# Nanobody design notes: a helical face of a DUF4404 family protein

The surface covered by this binder is mostly helical, with a short loop at one edge, a second loop at another, and the end of the chain close by. It is a mixed surface. Small residues leave shallow hydrophobic ground, and acidic and basic side chains stand around it. The target is a DUF4404 family protein from a Betaproteobacteria bacterium, and the sequence may be one domain of it. The binder is a nanobody, a single antibody domain that makes its contacts through three loops (CDR1, CDR2 and CDR3) and some framework.

Every structure and every outcome here was computed, not measured, so whether any of these designs really binds is unknown.

Target sequence: MSEPQNSASTGSERKVDLREVERLVTAIEDDLAKVRSGSADVQALRDEVDSLKQLLDSGATTHEPVHDRLRSLHGLLDTLVDDAIQGARYVAEIGRMLGM

Starting nanobody: QVQLVESGGGSVQAGGSLRLSCAASGRTDRIFSLAWFRQAPGKERENVAVILVDTGNAYYAESVKGRFTISRDNAKNTVYLQMNSLKPEDTAVYYCAAKPDPFKSPDLPRGYYYWGQGTQVTVSS

In silico complex, binder last:
Amino acid sequence: MSEPQNSASTGSERKVDLREVERLVTAIEDDLAKVRSGSADVQALRDEVDSLKQLLDSGATTHEPVHDRLRSLHGLLDTLVDDAIQGARYVAEIGRMLGM
Amino acid sequence: QVQLVESGGGSVQAGGSLRLSCAASGRTDRIFSLAWFRQAPGKERENVAVILVDTGNAYYAESVKGRFTISRDNAKNTVYLQMNSLKPEDTAVYYCAAKPDPFKSPDLPRGYYYWGQGTQVTVSS
């Protein structure tokens, strides 16, 4: 008998691939190391990236807190203008992760 | 829609203080962040302070850290910028701006979409 196909669980927003999140964090950190600007939005981005990294390093991460941190990162990166930060790329990647 | 109105600008001697206010009205419940920008003649606009609506966390440009404080009175939908130890290089038009939350307002343009009219701050030697 076939399994229920539509009930599988798929709060897709809630099943973010944590390896992709780790790669995203690393990429943003690499960009931030090149940033010379001290703007307020850049400082906010640094803090939020650090918070997400700490969450991932905690080891017992549920998907809901990660999802919330990704929404914050998306908001901070949206229209952030800095030559060193690939903001449009990260916004698109986070959007795909969150099912936007 | 969100409307932003700044007040509190003026002239002050170096070392002095000013407090800017930004009254927000309209659908303020769908805002991700509120910020202060400034633009001096011949210079690009600079983001000097931001407050995140969800957490209340505040962040500052390095050039103003320790001297400026952004705060928000949720009951009055008003954002403040307390500016202390003012320097001539702080002379600029200061703008209040708001960034809509793209998840709560997916049909709005992205980034700092709402802007006030600006208020002049002049710091003399």

Numbering runs straight along each chain as shown, not by an antibody scheme.

In the starting model, the binder's F32 (CDR1) sat on the target's S72, G75 and L76. From CDR2, V50 rested on A40, and Y59 on A44 and D47. The framework added N47, bonded to A40 and D41, A61 against S39, and E62 at G38 and Q43. CDR3 supplied K99, whose side chain hydrogen-bonded to the backbone of G75 and D78; P102 against H74; F103 among R71, H74, L98 and M100; and R110, in a salt bridge with D78. This was the first parent.

## The far part of CDR3 and the CDR1 aromatic

The first design carried D107R, a charge reversal in CDR3. Computed binding went far down, and the parent was kept. D107 had made no steady contact with the target, and the new model gave no dependable placement for R107. The contacts therefore do not explain the size of the drop.

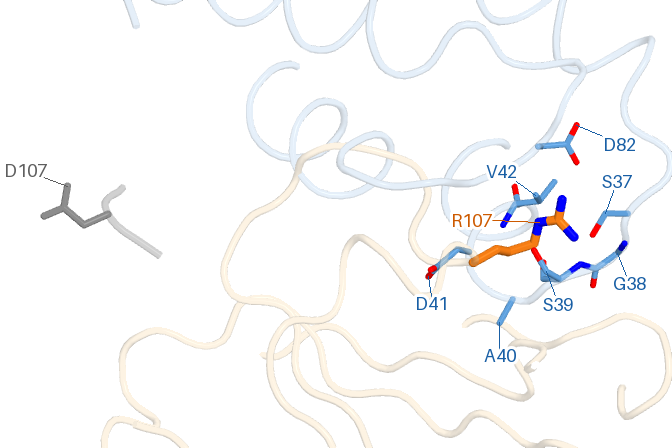
Close-up of D107R laid onto the earlier design's pose, with the old side chain gray, the new one orange and target residues S37, G38, S39, A40, D41, V42 and D82 blue. Throughout, dashed lines are the polar contacts of just the one model drawn; the text goes by what most predictions agree on, which may be fewer bonds.

Next came F32S, in CDR1. This too sent computed binding far down, so F32 stayed. The phenylalanine had covered the target's S72, G75 and L76, whereas the serine model could not be placed with any confidence. The likely reason is the loss of a large hydrophobic side chain from a patch that includes L76, since serine is small and polar.

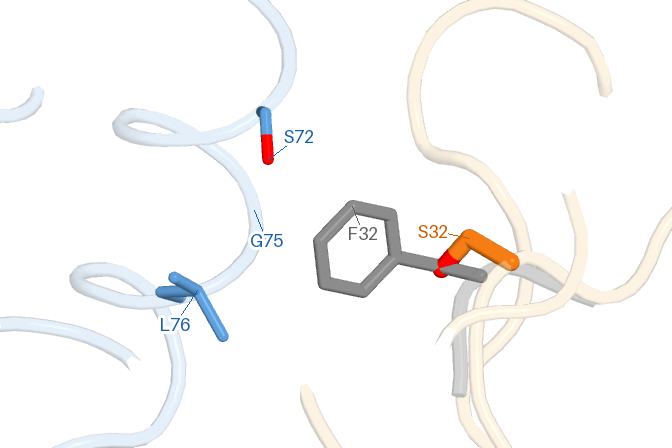
Close-up of F32S, with target residues S72, G75 and L76 drawn.

## CDR2 over the helices, with the end of CDR3

The following design paired L52G in CDR2 with Y112W in CDR3. Computed binding fell a long way and neither mutation was kept. In the parent, L52 only grazed the target's E48 and L76, and Y112 had equally slight contact with D41 and T79. No reliable pose came out for either replacement. Glycine removes the whole leucine side chain, which may have mattered, but the pair was tested together and the blame cannot be divided.

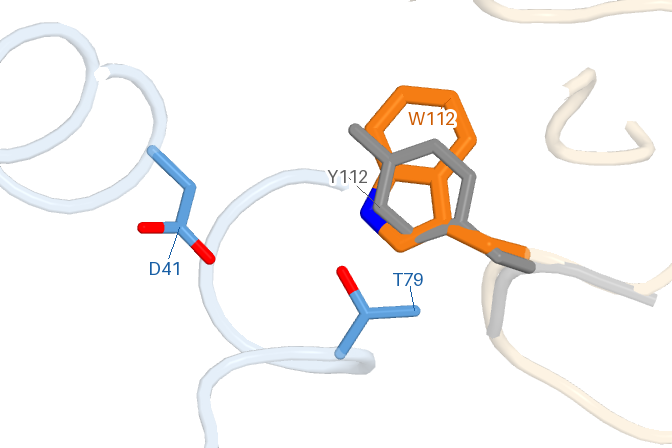
Close-up of Y112W, with target residues D41 and T79 drawn.

Y59N in CDR2 was then combined with G111T in CDR3. The result was another large drop in computed binding, and the parent was unchanged. Y59 had lain against the target's A44 and D47; G111 had touched D78 and T79 only lightly. The model was too uncertain to show where N59 or T111 would go. Asparagine lacks tyrosine's aromatic ring, a plausible cost at A44, though G111T may have contributed as well.

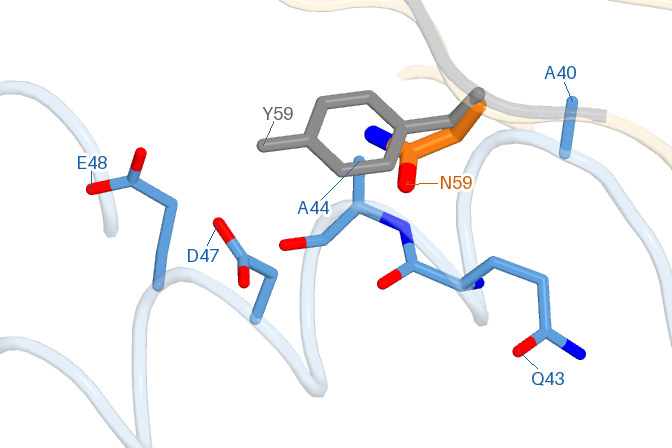
Close-up of Y59N laid onto the earlier design's pose, with target residues A40, Q43, A44, D47 and E48 drawn.

L52W put the largest of the natural side chains at position 52, this time as a single mutation. Computed binding went far down, and L52 was retained. Leucine's light touch on E48 and L76 gave way to a tryptophan with no trustworthy position. Perhaps the space here cannot take so much bulk, although contacts this slight are thin evidence for so large an effect.

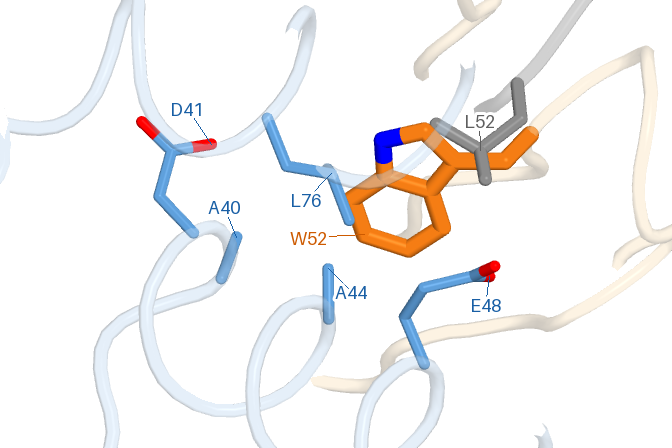
Close-up of L52W, with target residues A40, D41, A44, E48 and L76 drawn.

F32L and Y59F were made together, one in CDR1 and one in CDR2. Computed binding was again far down, and both were dropped. Here the contacts could be read. L32 kept only G75, losing S72 and L76, while F59 held A44 and D47 and added Q43. The shrunken contact at position 32 is the more visible loss, so the missing aromatic ring may be the main cause. Still, Y59F also removed a hydroxyl near acidic residues, and the two effects were not separated.

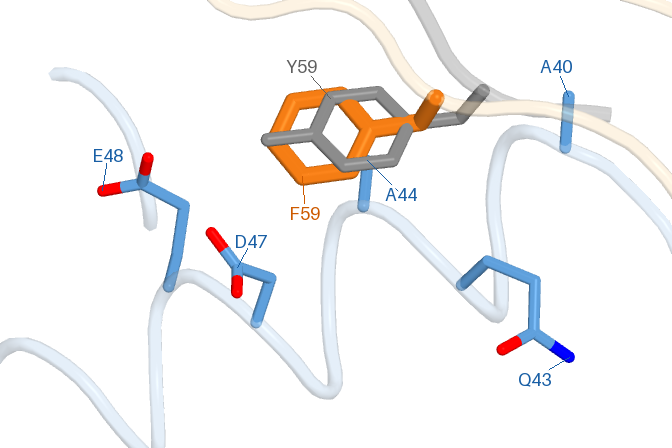
Close-up of Y59F, with target residues A40, Q43, A44, D47 and E48 drawn.

## Along CDR3, from K99 to D107

P106D replaced a proline in CDR3 with an acidic residue. Computed binding went up, and the mutation was carried forward into a new parent. Neither P106 nor D106 had a steady contact with the target, so the gain did not come from a new bond at this position. An indirect effect, such as a change in the loop's own preferences once proline was gone, is possible but was not shown.

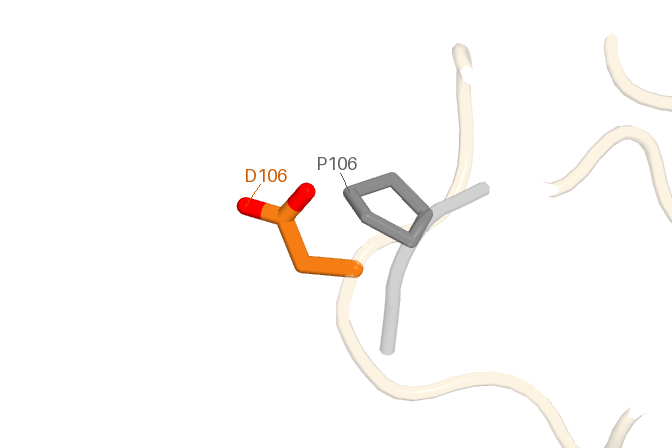
Close-up of P106D, where no target residue is close enough to be drawn.

On that parent, K99L and F103Q were introduced together, both in CDR3. Computed binding went far down and the parent stood. K99's side chain had hydrogen-bonded to the backbone of the target's G75; L99 merely lay against G75 and T79. Q103 kept R71 and M100 but lost H74 and L98, and Y59 lost its contact with E48. Leucine cannot make the lysine's hydrogen bond, which probably hurt, but the share owed to F103Q is unknown.

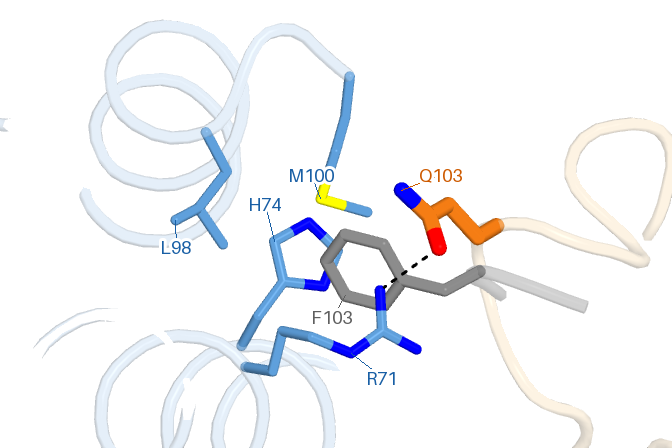
Close-up of F103Q, with target residues R71, H74, L98 and M100 drawn.

S105P put a proline into the same loop. Computed binding held about level, and the parent, with S105, was kept. Neither the serine nor the proline made steady contact with the target. That fits the flat result: as far as the model shows, this position faces no part of the target closely enough to matter much.

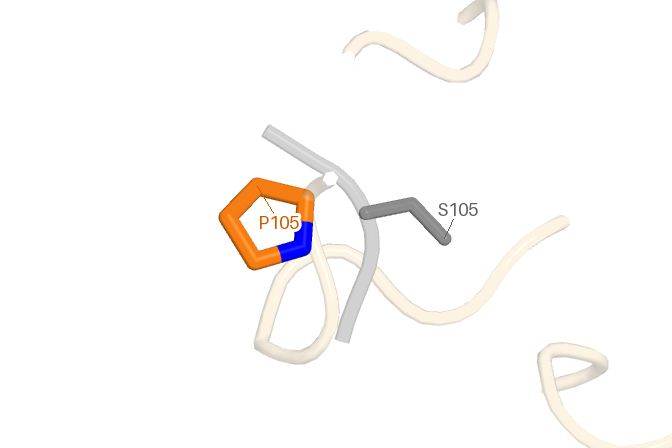
Close-up of S105P, where no target residue is close enough to be drawn.

F103S and D107R came next as a pair, on the parent that already held D106. Computed binding rose, and both mutations were carried forward. At position 103 the contact shrank from R71, H74, L98 and M100 to M100 alone, and R107 touched nothing steadily. Gains appeared nearby: N47 now rested on A40, K99 on D78 and P102 on G75. A smaller residue at 103 may have let its neighbors settle closer, but this design alone could not say which mutation helped.

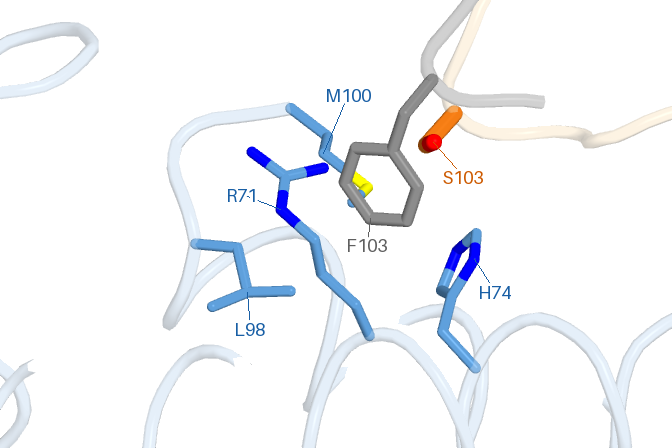
Close-up of F103S, with target residues R71, H74, L98 and M100 drawn.

## N57 by the acidic and basic helix residues, and CDR3 again

N57R in CDR2 was joined with D106R in CDR3. Computed binding went down, and N57 and D106 were kept. N57 had hydrogen-bonded to the target's E48. R57 formed a salt bridge with E48 and a hydrogen bond to S51, and E62 gained one to Q43, yet the total was worse. R57 also lay near R69, and repulsion between like charges may have offset the new bonds. R106 had no steady contact, and its part in the result remains open.

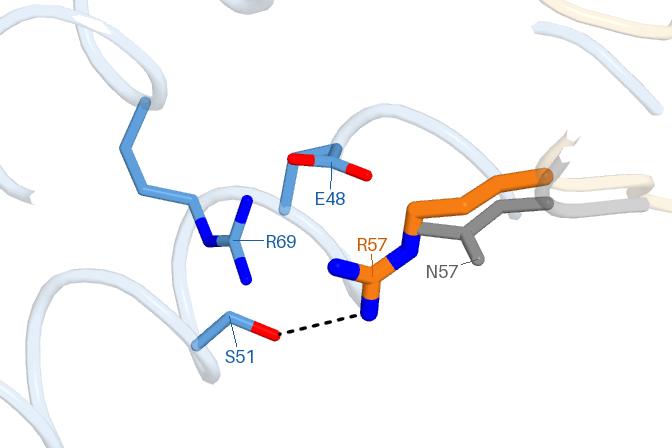
Close-up of N57R, with target residues E48, S51 and R69 drawn.

R107D returned position 107 to its original aspartate while leaving S103 in place. Computed binding was about the same, and the parent kept R107. Neither residue had steady contact with the target, in keeping with the small effect. This design also helps to read the earlier pair. With D107 restored, the level reached by F103S plus D107R was held, so that gain most likely belonged to F103S.

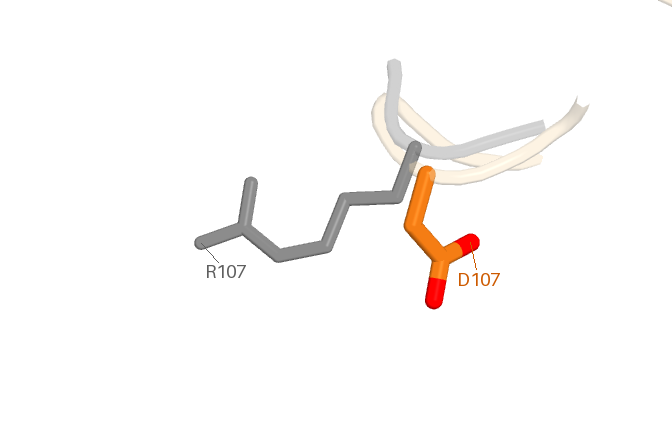
Close-up of R107D, where no target residue is close enough to be drawn.

S103E placed an acidic side chain at position 103. Computed binding dropped, and S103 stayed. Where the serine had rested on M100, the glutamate reached both R71 and M100, and E62 gained a hydrogen bond to Q43. Against that, K99 lost its contact with D78. An acid beside the basic R71 might have been expected to help, so charge does not account for the drop. The larger side chain may have disturbed the neighboring K99.

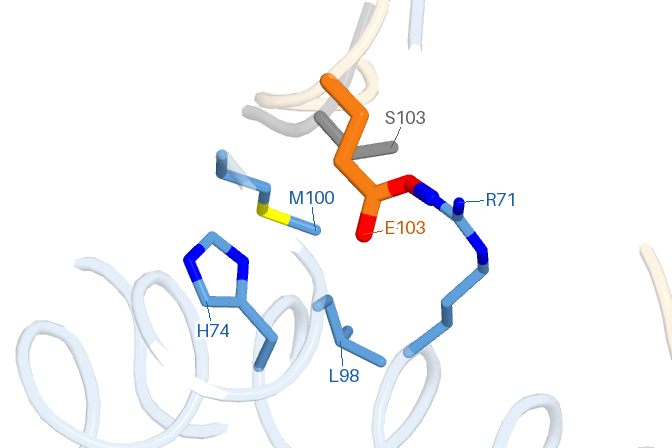
Close-up of S103E, with target residues R71, H74, L98 and M100 drawn.

## F32 and L52 on the helical face

F32L appeared again, now with G111Y in CDR3. Computed binding went far down, and neither was accepted. F32 had been seated on S72, G75 and L76, and G111's backbone had hydrogen-bonded to the target's T79. Neither new residue could be located reliably. Losing the aromatic ring at 32 and adding a bulky one at 111 are both credible causes, and this design cannot choose between them.

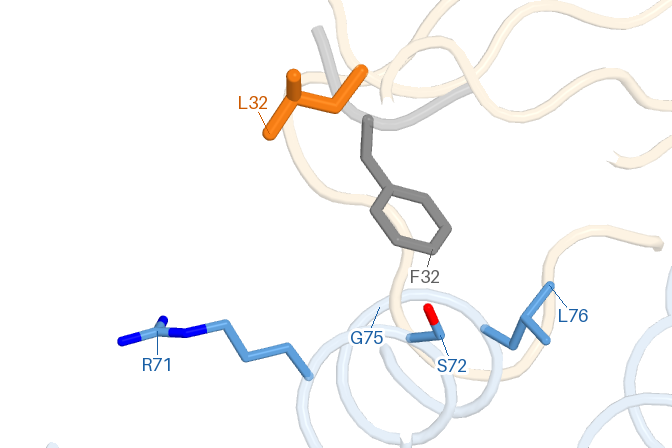
Close-up of F32L laid onto the earlier design's pose, with target residues R71, S72, G75 and L76 drawn.

F32Y, a single mutation, kept the ring and added one hydroxyl. Even so, computed binding fell by a large margin, and F32 remained. The phenylalanine's contacts with S72, G75 and L76 had no dependable counterpart in the tyrosine model. The added polar group may be poorly tolerated against this largely nonpolar spot, though without a clear pose this is only a guess.

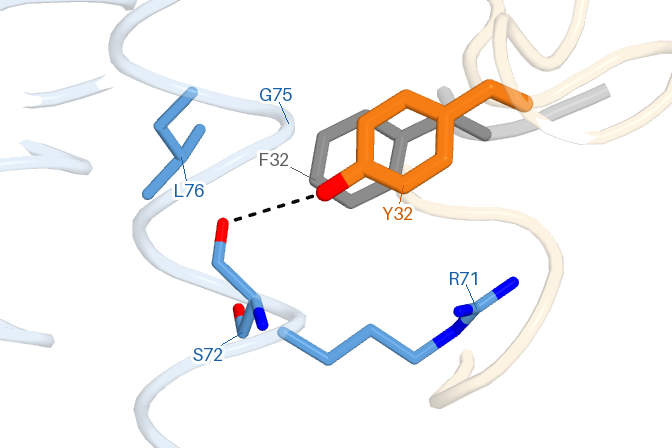
Close-up of F32Y, with target residues R71, S72, G75 and L76 drawn.

L52S was also tested alone. Computed binding went far down and the leucine was kept. L52 still had only marginal contact with E48 and L76, and S52 had no placement that could be trusted. Serine is smaller and more polar, so lost hydrophobic character near L76 is a reasonable inference. The parent's faint contacts, however, do not show why the penalty was so large.

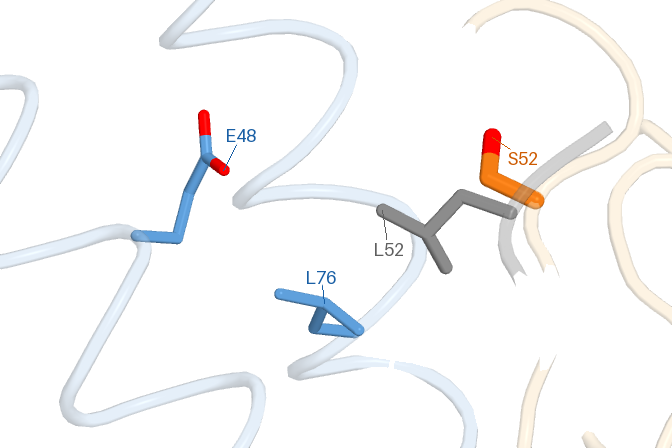
Close-up of L52S, with target residues E48 and L76 drawn.

L52Y and N57K were then combined, both in CDR2. Computed binding again went far down, and both were discarded. Y52 did reach A44 and L76, K99 gained a salt bridge with D78 and contact with T79, and R110 a hydrogen bond to the backbone of L77. The losses were F32 from L76, N47 from A40, and the hydrogen bonds of N57 and Y59 to E48. K57 also sat near the like-charged R69. That repulsion may have contributed, but so may the bulk of Y52.

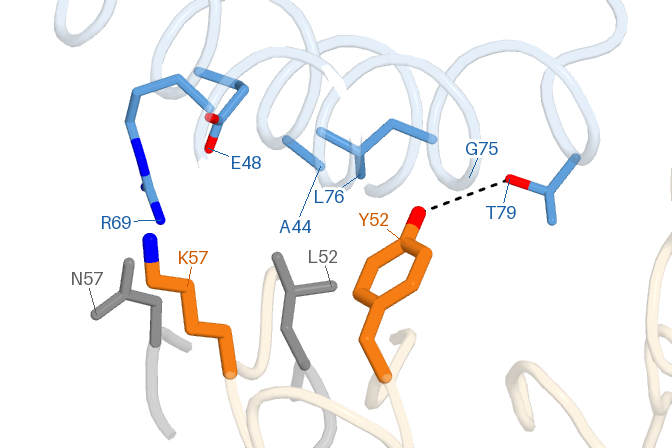
Close-up of L52Y and N57K, with target residues A44, E48, R69, G75, L76 and T79 drawn.

## R110 at the loop, and position 103 by the chain end

R110G stripped the side chain from a CDR3 arginine. Computed binding went down, and R110 was kept. The arginine had held a salt bridge with the target's D78; glycine had only faint contact with D78 and T79. K99 also lost its contact with D78, while N47 and Y112 each gained a hydrogen bond to D41. The lost pairing of opposite charges is the simplest explanation, and the new bonds evidently did not make up for it in the prediction.

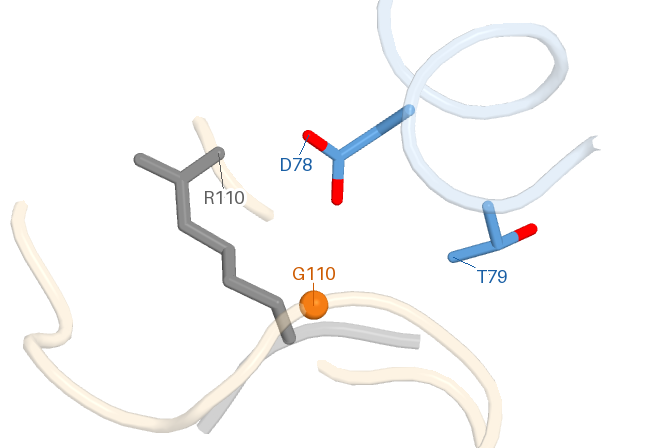
Close-up of R110G, with target residues D78 and T79 drawn.

D54G in CDR2 was paired with S103R in CDR3. Computed binding went far down, and the parent stood. Position 54 had no steady contact before or after. R103 lay against R71 and M100, close to R71's like charge, while K99 lost D78 and P102 lost G75. Repulsion from R71 probably added to the cost of a larger side chain, but D54G cannot be cleared of a share.

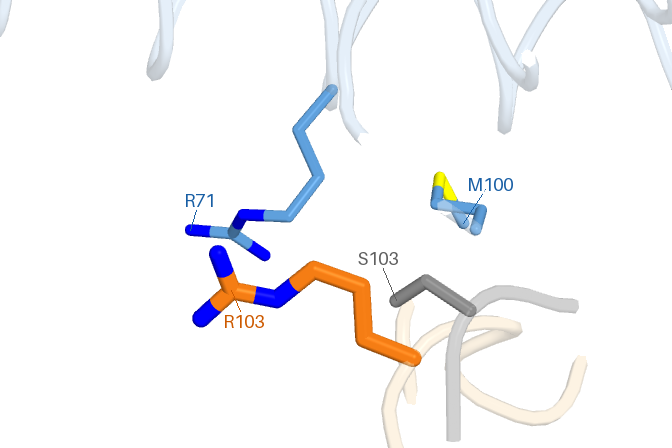
Close-up of S103R, with target residues R71 and M100 drawn.

## The best design and what this target wants

The best design overall was the last parent: the starting nanobody with P106D, F103S and D107R. Its computed binding was far up on the start, and its interface was modelled with confidence.

Final nanobody: QVQLVESGGGSVQAGGSLRLSCAASGRTDRIFSLAWFRQAPGKERENVAVILVDTGNAYYAESVKGRFTISRDNAKNTVYLQMNSLKPEDTAVYYCAAKPDPSKSDRLPRGYYYWGQGTQVTVSS

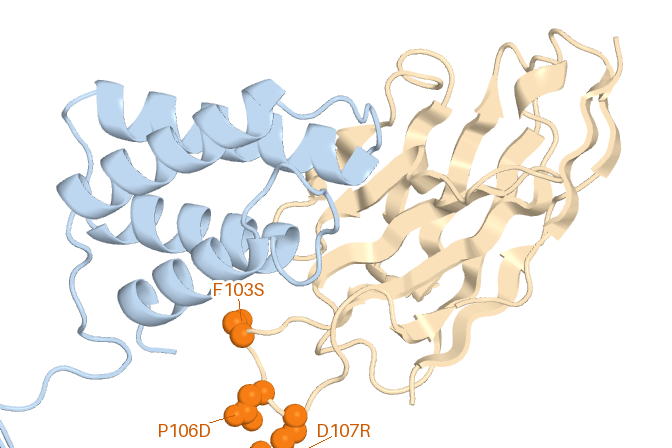
The whole final complex, with the target pale blue, the binder pale orange and the side chains that differ from the start shown as orange spheres.

The predictions favor a flat hydrophobic anchor at position 32, on the target's S72, G75 and L76. Phenylalanine was the best residue tried there: serine and tyrosine each failed alone, and leucine failed in two pairs. Position 52 favored leucine. Tryptophan and serine were far worse alone, as were glycine and tyrosine in pairs, so both smaller and larger side chains look risky, for reasons the contacts only partly show.

Near the target's E48, the predictions favor neutral polar groups. In the final model, N57 and Y59 both hydrogen-bonded to E48, and Y59 also covered A44 and D47. Arginine and lysine at 57 came close to R69 and did worse, though always with a second mutation. Replacements of Y59 were likewise tested only in pairs.

Around the loop at D78, basic side chains are favored. The case for R110 is the clearer one, because its loss was tested alone. K99, bonded to the backbone of G75, L76 and D78, looks valuable, but its one replacement came with another change. G111, whose backbone bonded to T79, is probably best left small, with the same caution.

At position 103, beside R71 and M100, a small polar residue is favored. Serine outdid phenylalanine, and glutamate and arginine did worse, so more contact there did not mean better predicted binding. The framework contacts of N47, A61 and E62 at the edge from G38 to Q43 were present throughout and never mutated, so their worth is untested.

Positions 105, 106 and 107 lay away from the target. Changes there ranged from neutral to helpful to, for D107R on the starting design, strongly harmful. They are best judged in the context of the whole loop, not by contacts alone.